# Antibody swaps against a glutaredoxin domain-containing protein

Target, a glutaredoxin domain-containing protein: MQQTVIVYTAPGCPDCAAVKQFLHERGIAFEERDISHPDVAQEAKTRYGVRIAPITVLGDAFFYGTFQDQRPKLDAALQK

Starting Fv, with heavy (HC) and light (LC) chains each numbered sequentially: VH: QVQLVQSGAEVKKPGSSVKVSCKSSGGTLRDYIISWVRQAPGQGLDWMGGIVVLYGYTAYAQKFQGRVTISADIFSNTAYMELNSLTSEDTAVYFCARDSIGGEIFGFDVWGQGTTVTVSS VL: QSALTQPPAVSGTPGQRVTISCSGSDSNIGGNYVNWYQQFPGTAPKLLIYSNNKRPSVVPDRFSGSKSGTSASLAISGLQSEDEAEYYCAAEDGTPIAWVFGGGTQLTVL

In silico complex, binder last:
């Protein structure tokens, strides 16, 4: 897979851990960015319009909300 | 149209507690932040704290830490703010306001009508 | 003792342009979006400007916002008597979901 994969996370975030585990189980490499750093939080706001982790970026698409909210959208986006 | 409807005015004695409710109609609170902002007579706006309803994550202004508890019930579509150990300095109008975790607008785009709390002996 | 500093009062005459300043720090205005709220006596505040310089569709284009460094400004052109209100700047303060407000500016239309 040559697509950019990024997960924006925060400390002590169970849904962030769940997203990362979901990707690990599927062999998908990703870059993790910690929104507790102000420049990373600002990046997420300006690029994706989201303030609260987790945020999962797959190429041109992005997803946010709990892992339960994201799971069906991630499954659909990763099909094929 | 989303509206936030708050509970009615309260008169309280010093040392007591108050719990103000904020019910959303026309839309769910689930995907939003609910903040509480107060305004003492003739004074400015003072952010007290808020809750990310979906996660139950709360943050409080340092000034209110330890005295305020903010909560939400997704099933009743209602948020709450409880302030303890009241003094006359807590006499104010208390507003709830909606904020976004994601989307076009960050900040308080919908406000409740305010709840007057009077603390007197 | 507001985290953001605003002048307590400004005034103007109908048709003129007025500005309201808002001064903060690197931890609030410097790194975060700035909003402006309008409040009439006895009512809840109303969102006037968000994301430094954007307007909700119901807000006339004679209201504009700007940000530079750790300062922000609200400009009102074509001043009207109904613009007489209290104006508050607000910014995120670096803690998720937390906001700080300015002390407010009373605008008087003479």
């Amino acid at each position: 897979m040559q697509q950019t994969v990024i997960v924006y996370t925060a400390p002590g975030c169970p849904d962030c851990a769940a997203v990362k585990q979901f990707l690990h189980e599927r062999g998908i490499a990703f870059e993790e960015r910690d929104i507790s750093h102000p420049d990373v939080a600002q990046e997420a706001k300006t690029r994706y319009g989201v303030r609260i982790a987790p945020i999962t970026v797959l190429g041109d698409a992005f997803f946010y909300g709990t892992f339960q909210d994201q799971r069906p959208k991630l499954d659909a986006a990763l099909q094929k | 149209q989303v509206q936030l409807v708050q509970s009615g005015a309260e008169v309280k004695k010093p040392g007591s507690s108050v719990k103000v409710s904020c019910k959303s109609s026309g839309g769910t609170l689930r995907d939003y932040i609910i903040s509480w902002v107060r305004q003492a007579p003739g004074q400015g706006l003072d952010w007290m704290g808020g809750i990310v309803v979906l996660y139950g994550y709360t943050a409080y202004a340092q000034k209110f830490q330890g005295r305020v508890t903010i909560s939400a019930d997704i099933f009743s579509n209602t948020a709450y703010m409880e302030l303890n150990s009241l003094t006359s300095e807590d006499t104010a109008v208390y507003f709830c306001a909606r904020d976004s975790i994601g989307g076009e607008i960050f900040g308080f785009d919908v406000w409740g009508q305010g709840t007057t709390v009077t603390v007197s002996s | 003792q507001s985290a953001l500093t605003q002048p307590p009062a400004v005034s103007g005459t109908p048709g003129q342009r007025v500005t309201i300043s808002c001064s903060g720090s690197d931890s609030n205005i410097g790194g975060n979006y700035v909003n402006w709220y309008q409040q009439f006596p006895g009512t809840a505040p109303k969102l006037l400007i968000y994301s430094n310089n954007k307007r909700p569709s119901v807000v006339p284009d004679r209201f504009s916002g700007s940000k530079s460094g750790t300062s922000a400004s609200l400009a009102i052109s074509g001043l009207q008597s109904e613009d007489e209100a209290e104006y508050y700047c607000a910014a995120e303060d670096g803690t998720p979901i937390a906001w700080v407000f300015g002390g407010g500016t009373q605008l008087t239309v003479l």

All structures and binding effects here were computed rather than measured, so however plausible, they remain predictions.

## HC R30H / LC I97Y

With R30H/I97Y, the binder was predicted to hold the target more loosely than the starting design, the initial running best. HC Arg30, in CDR-H1, had formed a salt bridge with target Asp69, whereas the shorter, mostly neutral histidine made no lasting contact. LC Tyr97 packed against target Ile52, which isoleucine had only grazed, but that apparently did not compensate.

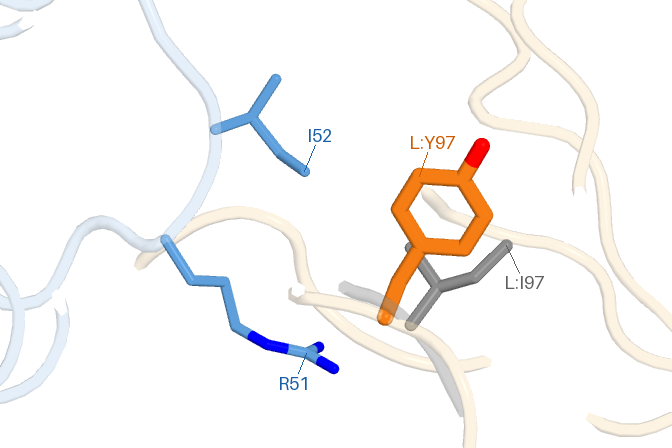
LC I97Y beside target Arg51 and Ile52, with the old side chain gray, the new one orange and target residues blue. Throughout, dashed lines are the polar contacts of just the one model drawn; a bond that most other predictions lack is treated as absent in the text.

## HC Y55K/D99N

Carrying Y55K/D99N, the binder was expected to bind far worse, and no reliable complex emerged. HC Tyr55, in CDR-H2, had rested on target Ile52 and Thr66 and hydrogen-bonded to the Gly65 backbone. HC Asp99, in CDR-H3, had paired with target Arg51. Losing the ring, the charge or both could have been responsible.

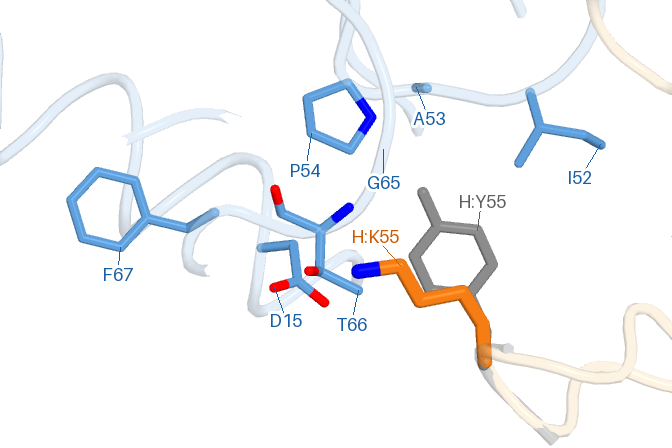
HC Y55K laid onto the earlier pose, near target Ile52, Gly65 and Thr66.

## HC I33Q/F106E

Think of I33Q/F106E as a large predicted downgrade, again without a trustworthy pose. HC Ile33 had only brushed target Arg51, but HC Phe106 had lain across target Lys45, Gly49, Val50 and Arg51. Glutamate might seem suited to those basic residues, yet it probably could not replace a ring against their greasy stems.

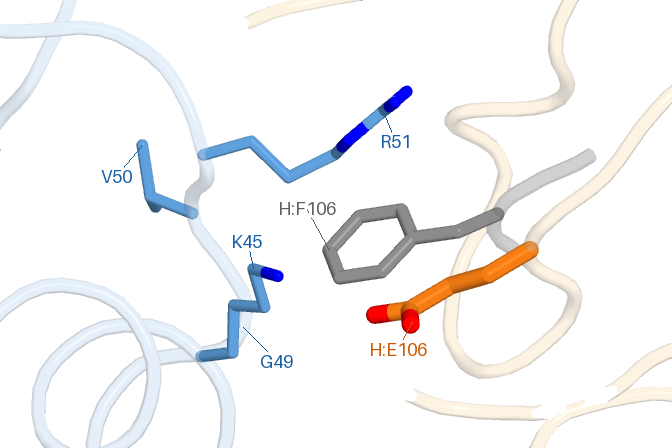
HC F106E laid onto the earlier pose, with target Lys45, Gly49, Val50 and Arg51.

## HC L54Q/G102A

For L54Q/G102A, the modelled consequence was a gain in binding. HC Gln54 kept leucine's packing on target Thr66 and added a hydrogen bond to Asp69. In CDR-H3, the methyl of HC Ala102 settled against target Val50 and Tyr64, which glycine had scarcely reached. Either swap could have helped, and this mutant became the running best.

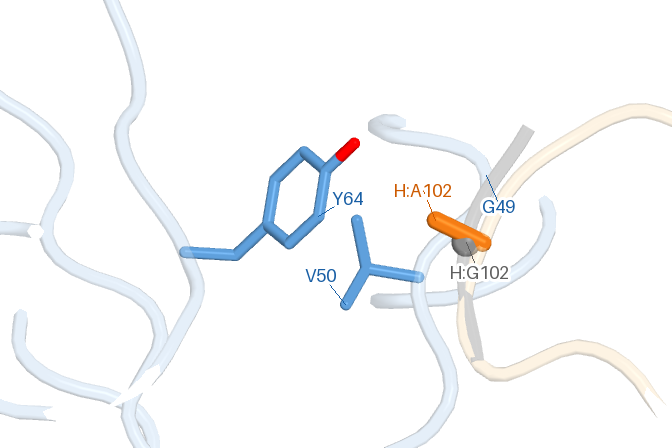
HC G102A beside target Gly49, Val50 and Tyr64.

## HC Y57S / LC G31V

With Y57S/G31V applied, predicted binding was roughly maintained, and neither swap was kept. HC position 57 had no stable target contact as tyrosine or serine. LC Val31, in CDR-L1, packed on target Pro38, where glycine had only skimmed Gln42, but the added contact brought no evident net benefit.

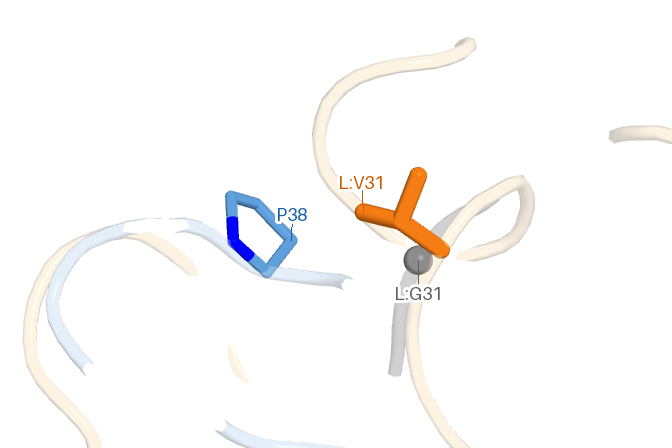
LC G31V next to target Pro38.

## HC Y55H/D99Q

Y55H/D99Q was strongly unfavorable for computed binding and gave no credible pose. Histidine shortened the HC Tyr55 side chain that had reached the target Gly65 backbone, while glutamine removed the charge HC Asp99 had offered target Arg51. As with Y55K/D99N, the two effects could not be separated.

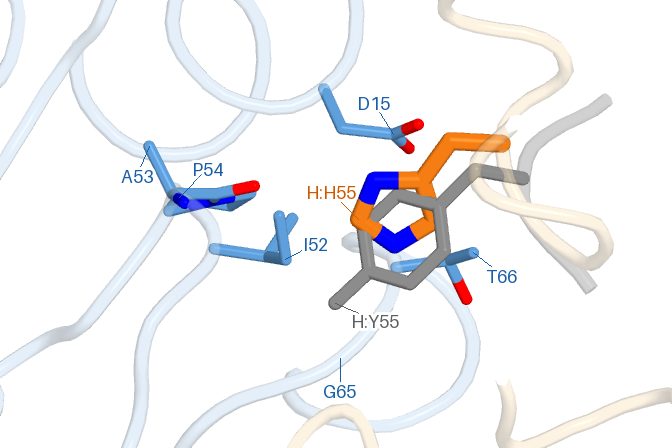
HC Y55H near target Asp15, Ile52, Gly65 and Thr66.

## HC I101L / LC N32T

On this binder, I101L/N32T loosened predicted binding. HC Leu101 preserved the backbone-to-backbone hydrogen bond with target Arg51 and the packing on Tyr64, but lost Ile52. LC residue 32 only grazed target Gln42 and Lys45 either way, so isoleucine's branching pattern was the likelier thing to have mattered.

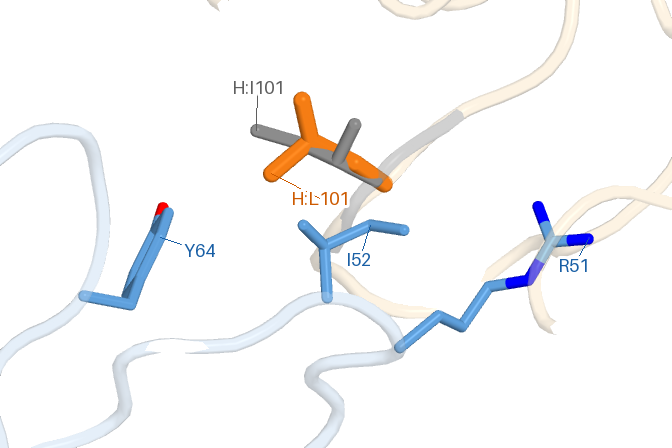
HC I101L with target Arg51, Ile52 and Tyr64.

## HC I33W/F106D

Carrying I33W/F106D, the binder fared far worse than the running best in predicted binding, with no dependable pose. Aspartate removed the HC Phe106 ring from target Lys45, Gly49 and Arg51. Tryptophan may also have crowded HC position 33 in CDR-H1, beside target Arg51.

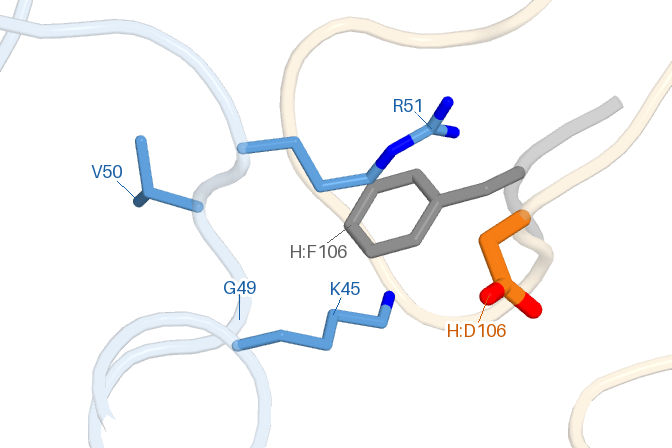
HC F106D with target Lys45, Gly49, Val50 and Arg51.

## HC Q54E/D99E

Q54E/D99E came out as about neutral for predicted binding and was not carried forward. HC Glu54 still packed on target Thr66, but traded the hydrogen bond to Asp69 for a like-charge encounter. HC Glu99 retained the salt bridge to target Arg51, although HC Ser100 lost its backbone bond there. Position 99 apparently tolerated extra length with the charge intact.

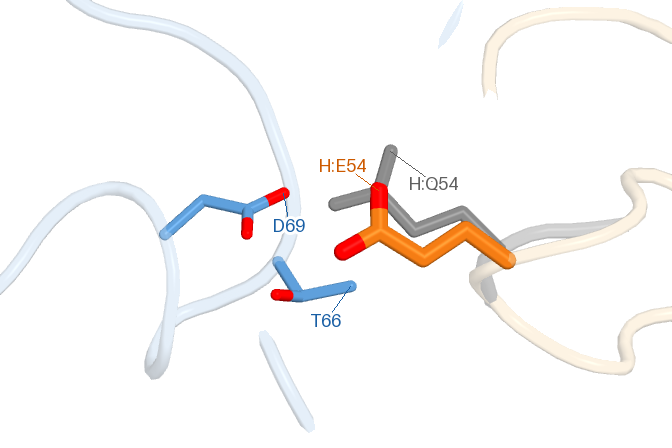
HC Q54E beside target Thr66 and Asp69.

## LC D93K/W99T

The computed effect of D93K/W99T was stronger binding, making it the running best. Neither new CDR-L3 residue steadily touched the target, and LC Trp99 had only brushed target Arg51. Elsewhere, HC Val52 gained packing on target Ile52, and the LC Pro96 backbone bonded to target Arg51. The benefit may have been indirect, since the swapped residues' own contacts did not explain it.

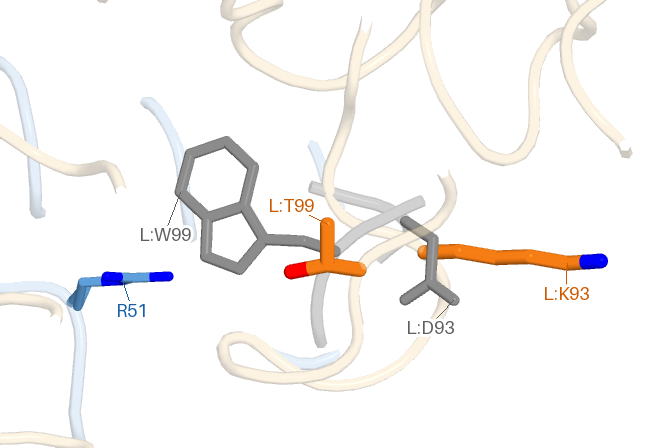
LC W99T and D93K, shown with target Arg51.

## HC Y55H / LC E92Y

With Y55H/E92Y applied, binding was predicted to weaken. HC His55 hydrogen-bonded to target Asp15, but gave up tyrosine's Ile52 packing and Gly65 backbone bond. LC Tyr92 merely leaned on target Arg51, where glutamate had formed salt bridges with both Lys45 and Arg51. Both losses plausibly contributed.

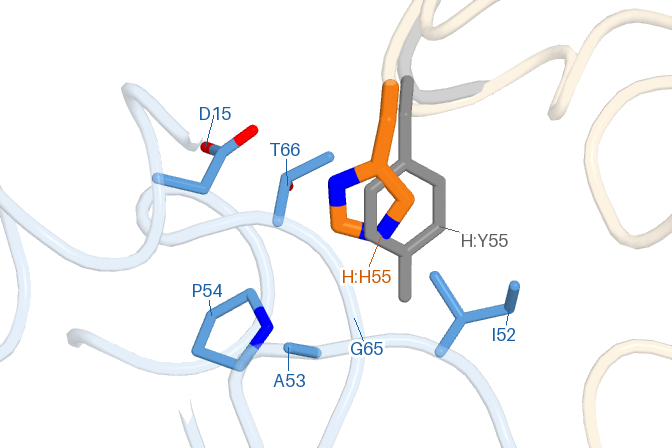
HC Y55H among target Asp15, Ile52, Gly65 and Thr66.

## HC Y55L/F106W

Y55L/F106W was unfavorable for modelled binding. HC Leu55 packed on target Asp15, Ile52 and Thr66, but had no hydroxyl to offer the Gly65 backbone. HC Trp106 covered the same target residues as phenylalanine, while LC Tyr33 lost its packing and hydrogen bond with target Gln42, perhaps because the bulkier ring shifted the fit.

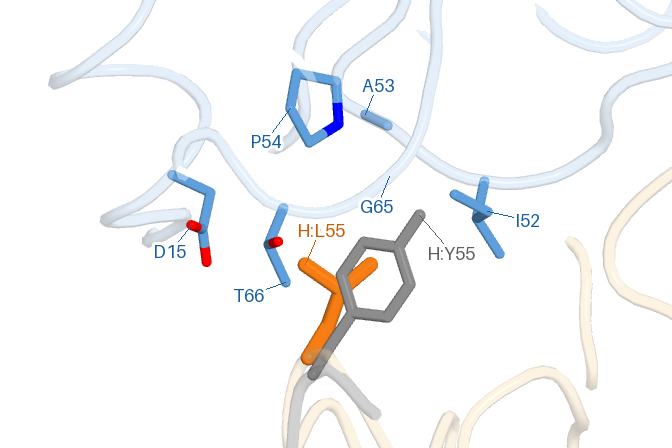
HC Y55L near target Asp15, Ile52, Gly65 and Thr66.

## HC Y55H/Y57L

As for Y55H/Y57L, the model had it binding more loosely. HC His55 again bonded to target Asp15 while losing Ile52 and Gly65. HC Tyr57, though idle earlier, packed on target Cys13 and Pro14 in this running best and hydrogen-bonded to Asp15, backbone included. Leucine could make no such bonds and hardly reached target Gly12 and Pro14.

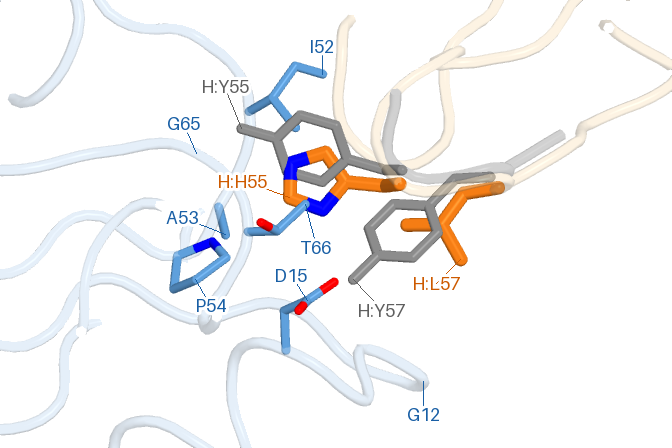
HC Y55H and Y57L with target Gly12, Asp15, Ile52, Gly65 and Thr66.

## HC Y55P / LC G31D

Carrying Y55P/G31D, the binder was expected to bind far worse. HC Pro55 kept only target Thr66 from tyrosine's contacts and may have strained CDR-H2. LC Asp31 packed on target Pro38 and LC Thr95 picked up Ser36, but LC Glu92 lost its salt bridge to target Lys45, and LC Pro96 its bond to Arg51.

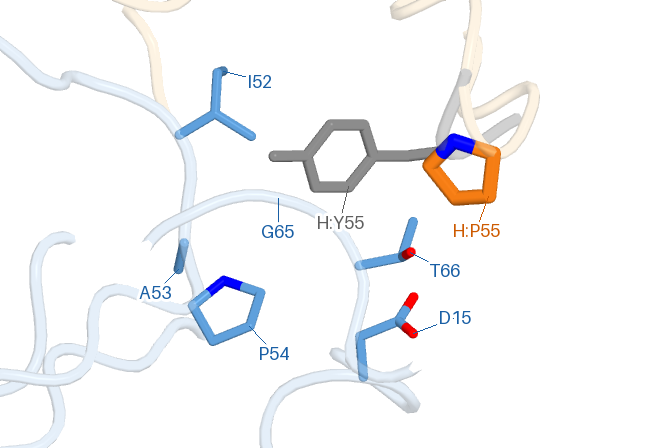
HC Y55P near target Ile52, Gly65 and Thr66.

## HC Y55W/F106Y

Y55W/F106Y amounted to a large predicted downgrade, with no convincing complex. Both HC positions stayed aromatic, so a ring alone was evidently not enough. Tryptophan may have been too big for the target's Ile52/Gly65/Thr66 patch, or the added hydroxyl at 106 may have fitted poorly by Lys45 and Arg51.

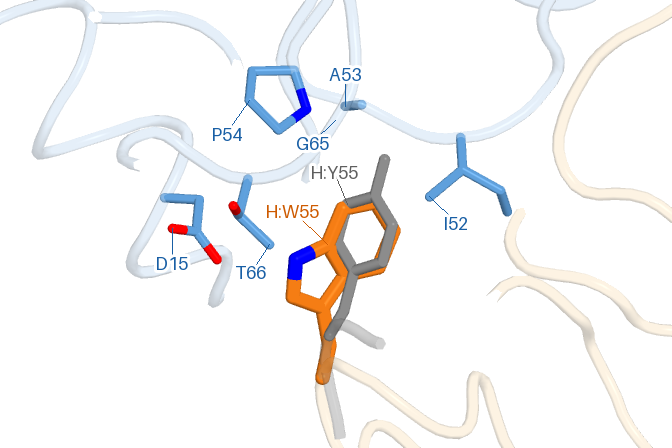
HC Y55W near target Ile52, Gly65 and Thr66.

## LC G94D

For G94D, the modelled result was a gain in binding and a new running best. LC Gly94, in CDR-L3, had made no persistent contact. Aspartate packed against target Lys45 and formed salt bridges with both Lys45 and Arg51, the likely source of this single swap's benefit.

Nearby contacts reshuffled: LC Glu92 released target Lys45, the LC Lys93 backbone bonded to Arg51 while those of HC Ser100 and LC Pro96 let go, and LC Thr95 packed on target Ser36.

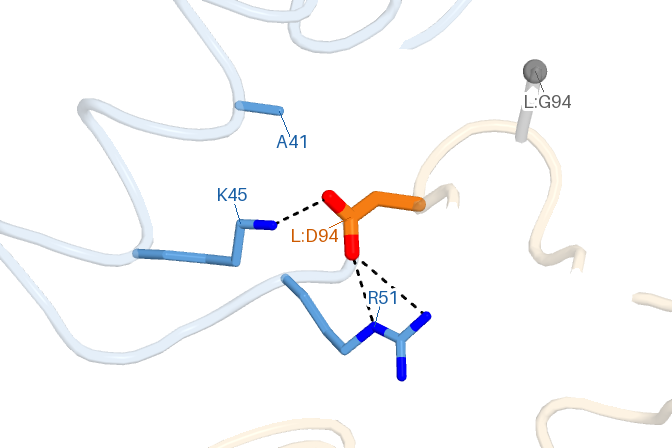
LC G94D with target Ala41, Lys45 and Arg51, the old binder laid onto the new pose.

## What the predictions favored

The overall best carried HC L54Q/G102A and LC D93K/G94D/W99T. It had a confidently modelled interface and was predicted to bind far better than the start.

Final sequence: VH: QVQLVQSGAEVKKPGSSVKVSCKSSGGTLRDYIISWVRQAPGQGLDWMGGIVVQYGYTAYAQKFQGRVTISADIFSNTAYMELNSLTSEDTAVYFCARDSIAGEIFGFDVWGQGTTVTVSS VL: QSALTQPPAVSGTPGQRVTISCSGSDSNIGGNYVNWYQQFPGTAPKLLIYSNNKRPSVVPDRFSGSKSGTSASLAISGLQSEDEAEYYCAAEKDTPIATVFGGGTQLTVL

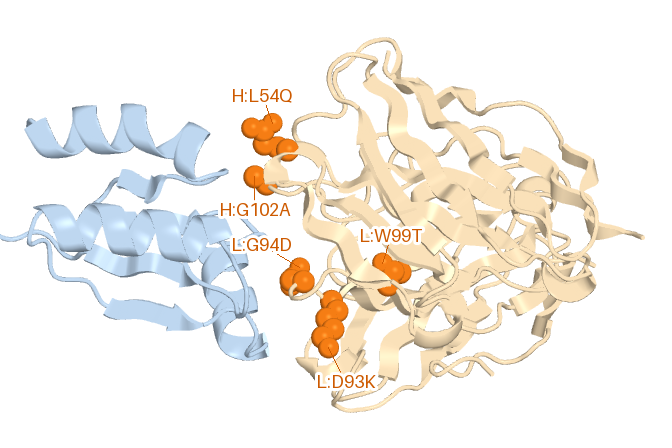
The final complex, target pale blue and binder pale orange, with side chains that differ from the start as orange spheres.

The predictions favored surrounding the target's helical Lys45 and loop residue Arg51 with acids at HC 99, LC 92 and LC 94, while keeping phenylalanine against them at HC 106. Along the target's 49–52 loop, they favored CDR-H3 backbone bonds from HC Ile101 and Gly103, isoleucine packing at 101, and a small alanine at 102 against target Val50 and Tyr64.

Tyrosine suited HC 55, supplying both packing and a bond to the target Gly65 backbone. In the later designs it also suited HC 57, beside target Pro14 and Asp15. Target Asp69 was met by arginine at HC 30 and a hydrogen-bonding glutamine at HC 54, though glutamate at 54 was tolerated.

The changes to avoid were replacing HC Tyr55 or Phe106, even with other aromatics, and removing the charge at HC 30, HC 99 or LC 92. Those warnings all came from paired swaps, and only LC G94D was tested alone.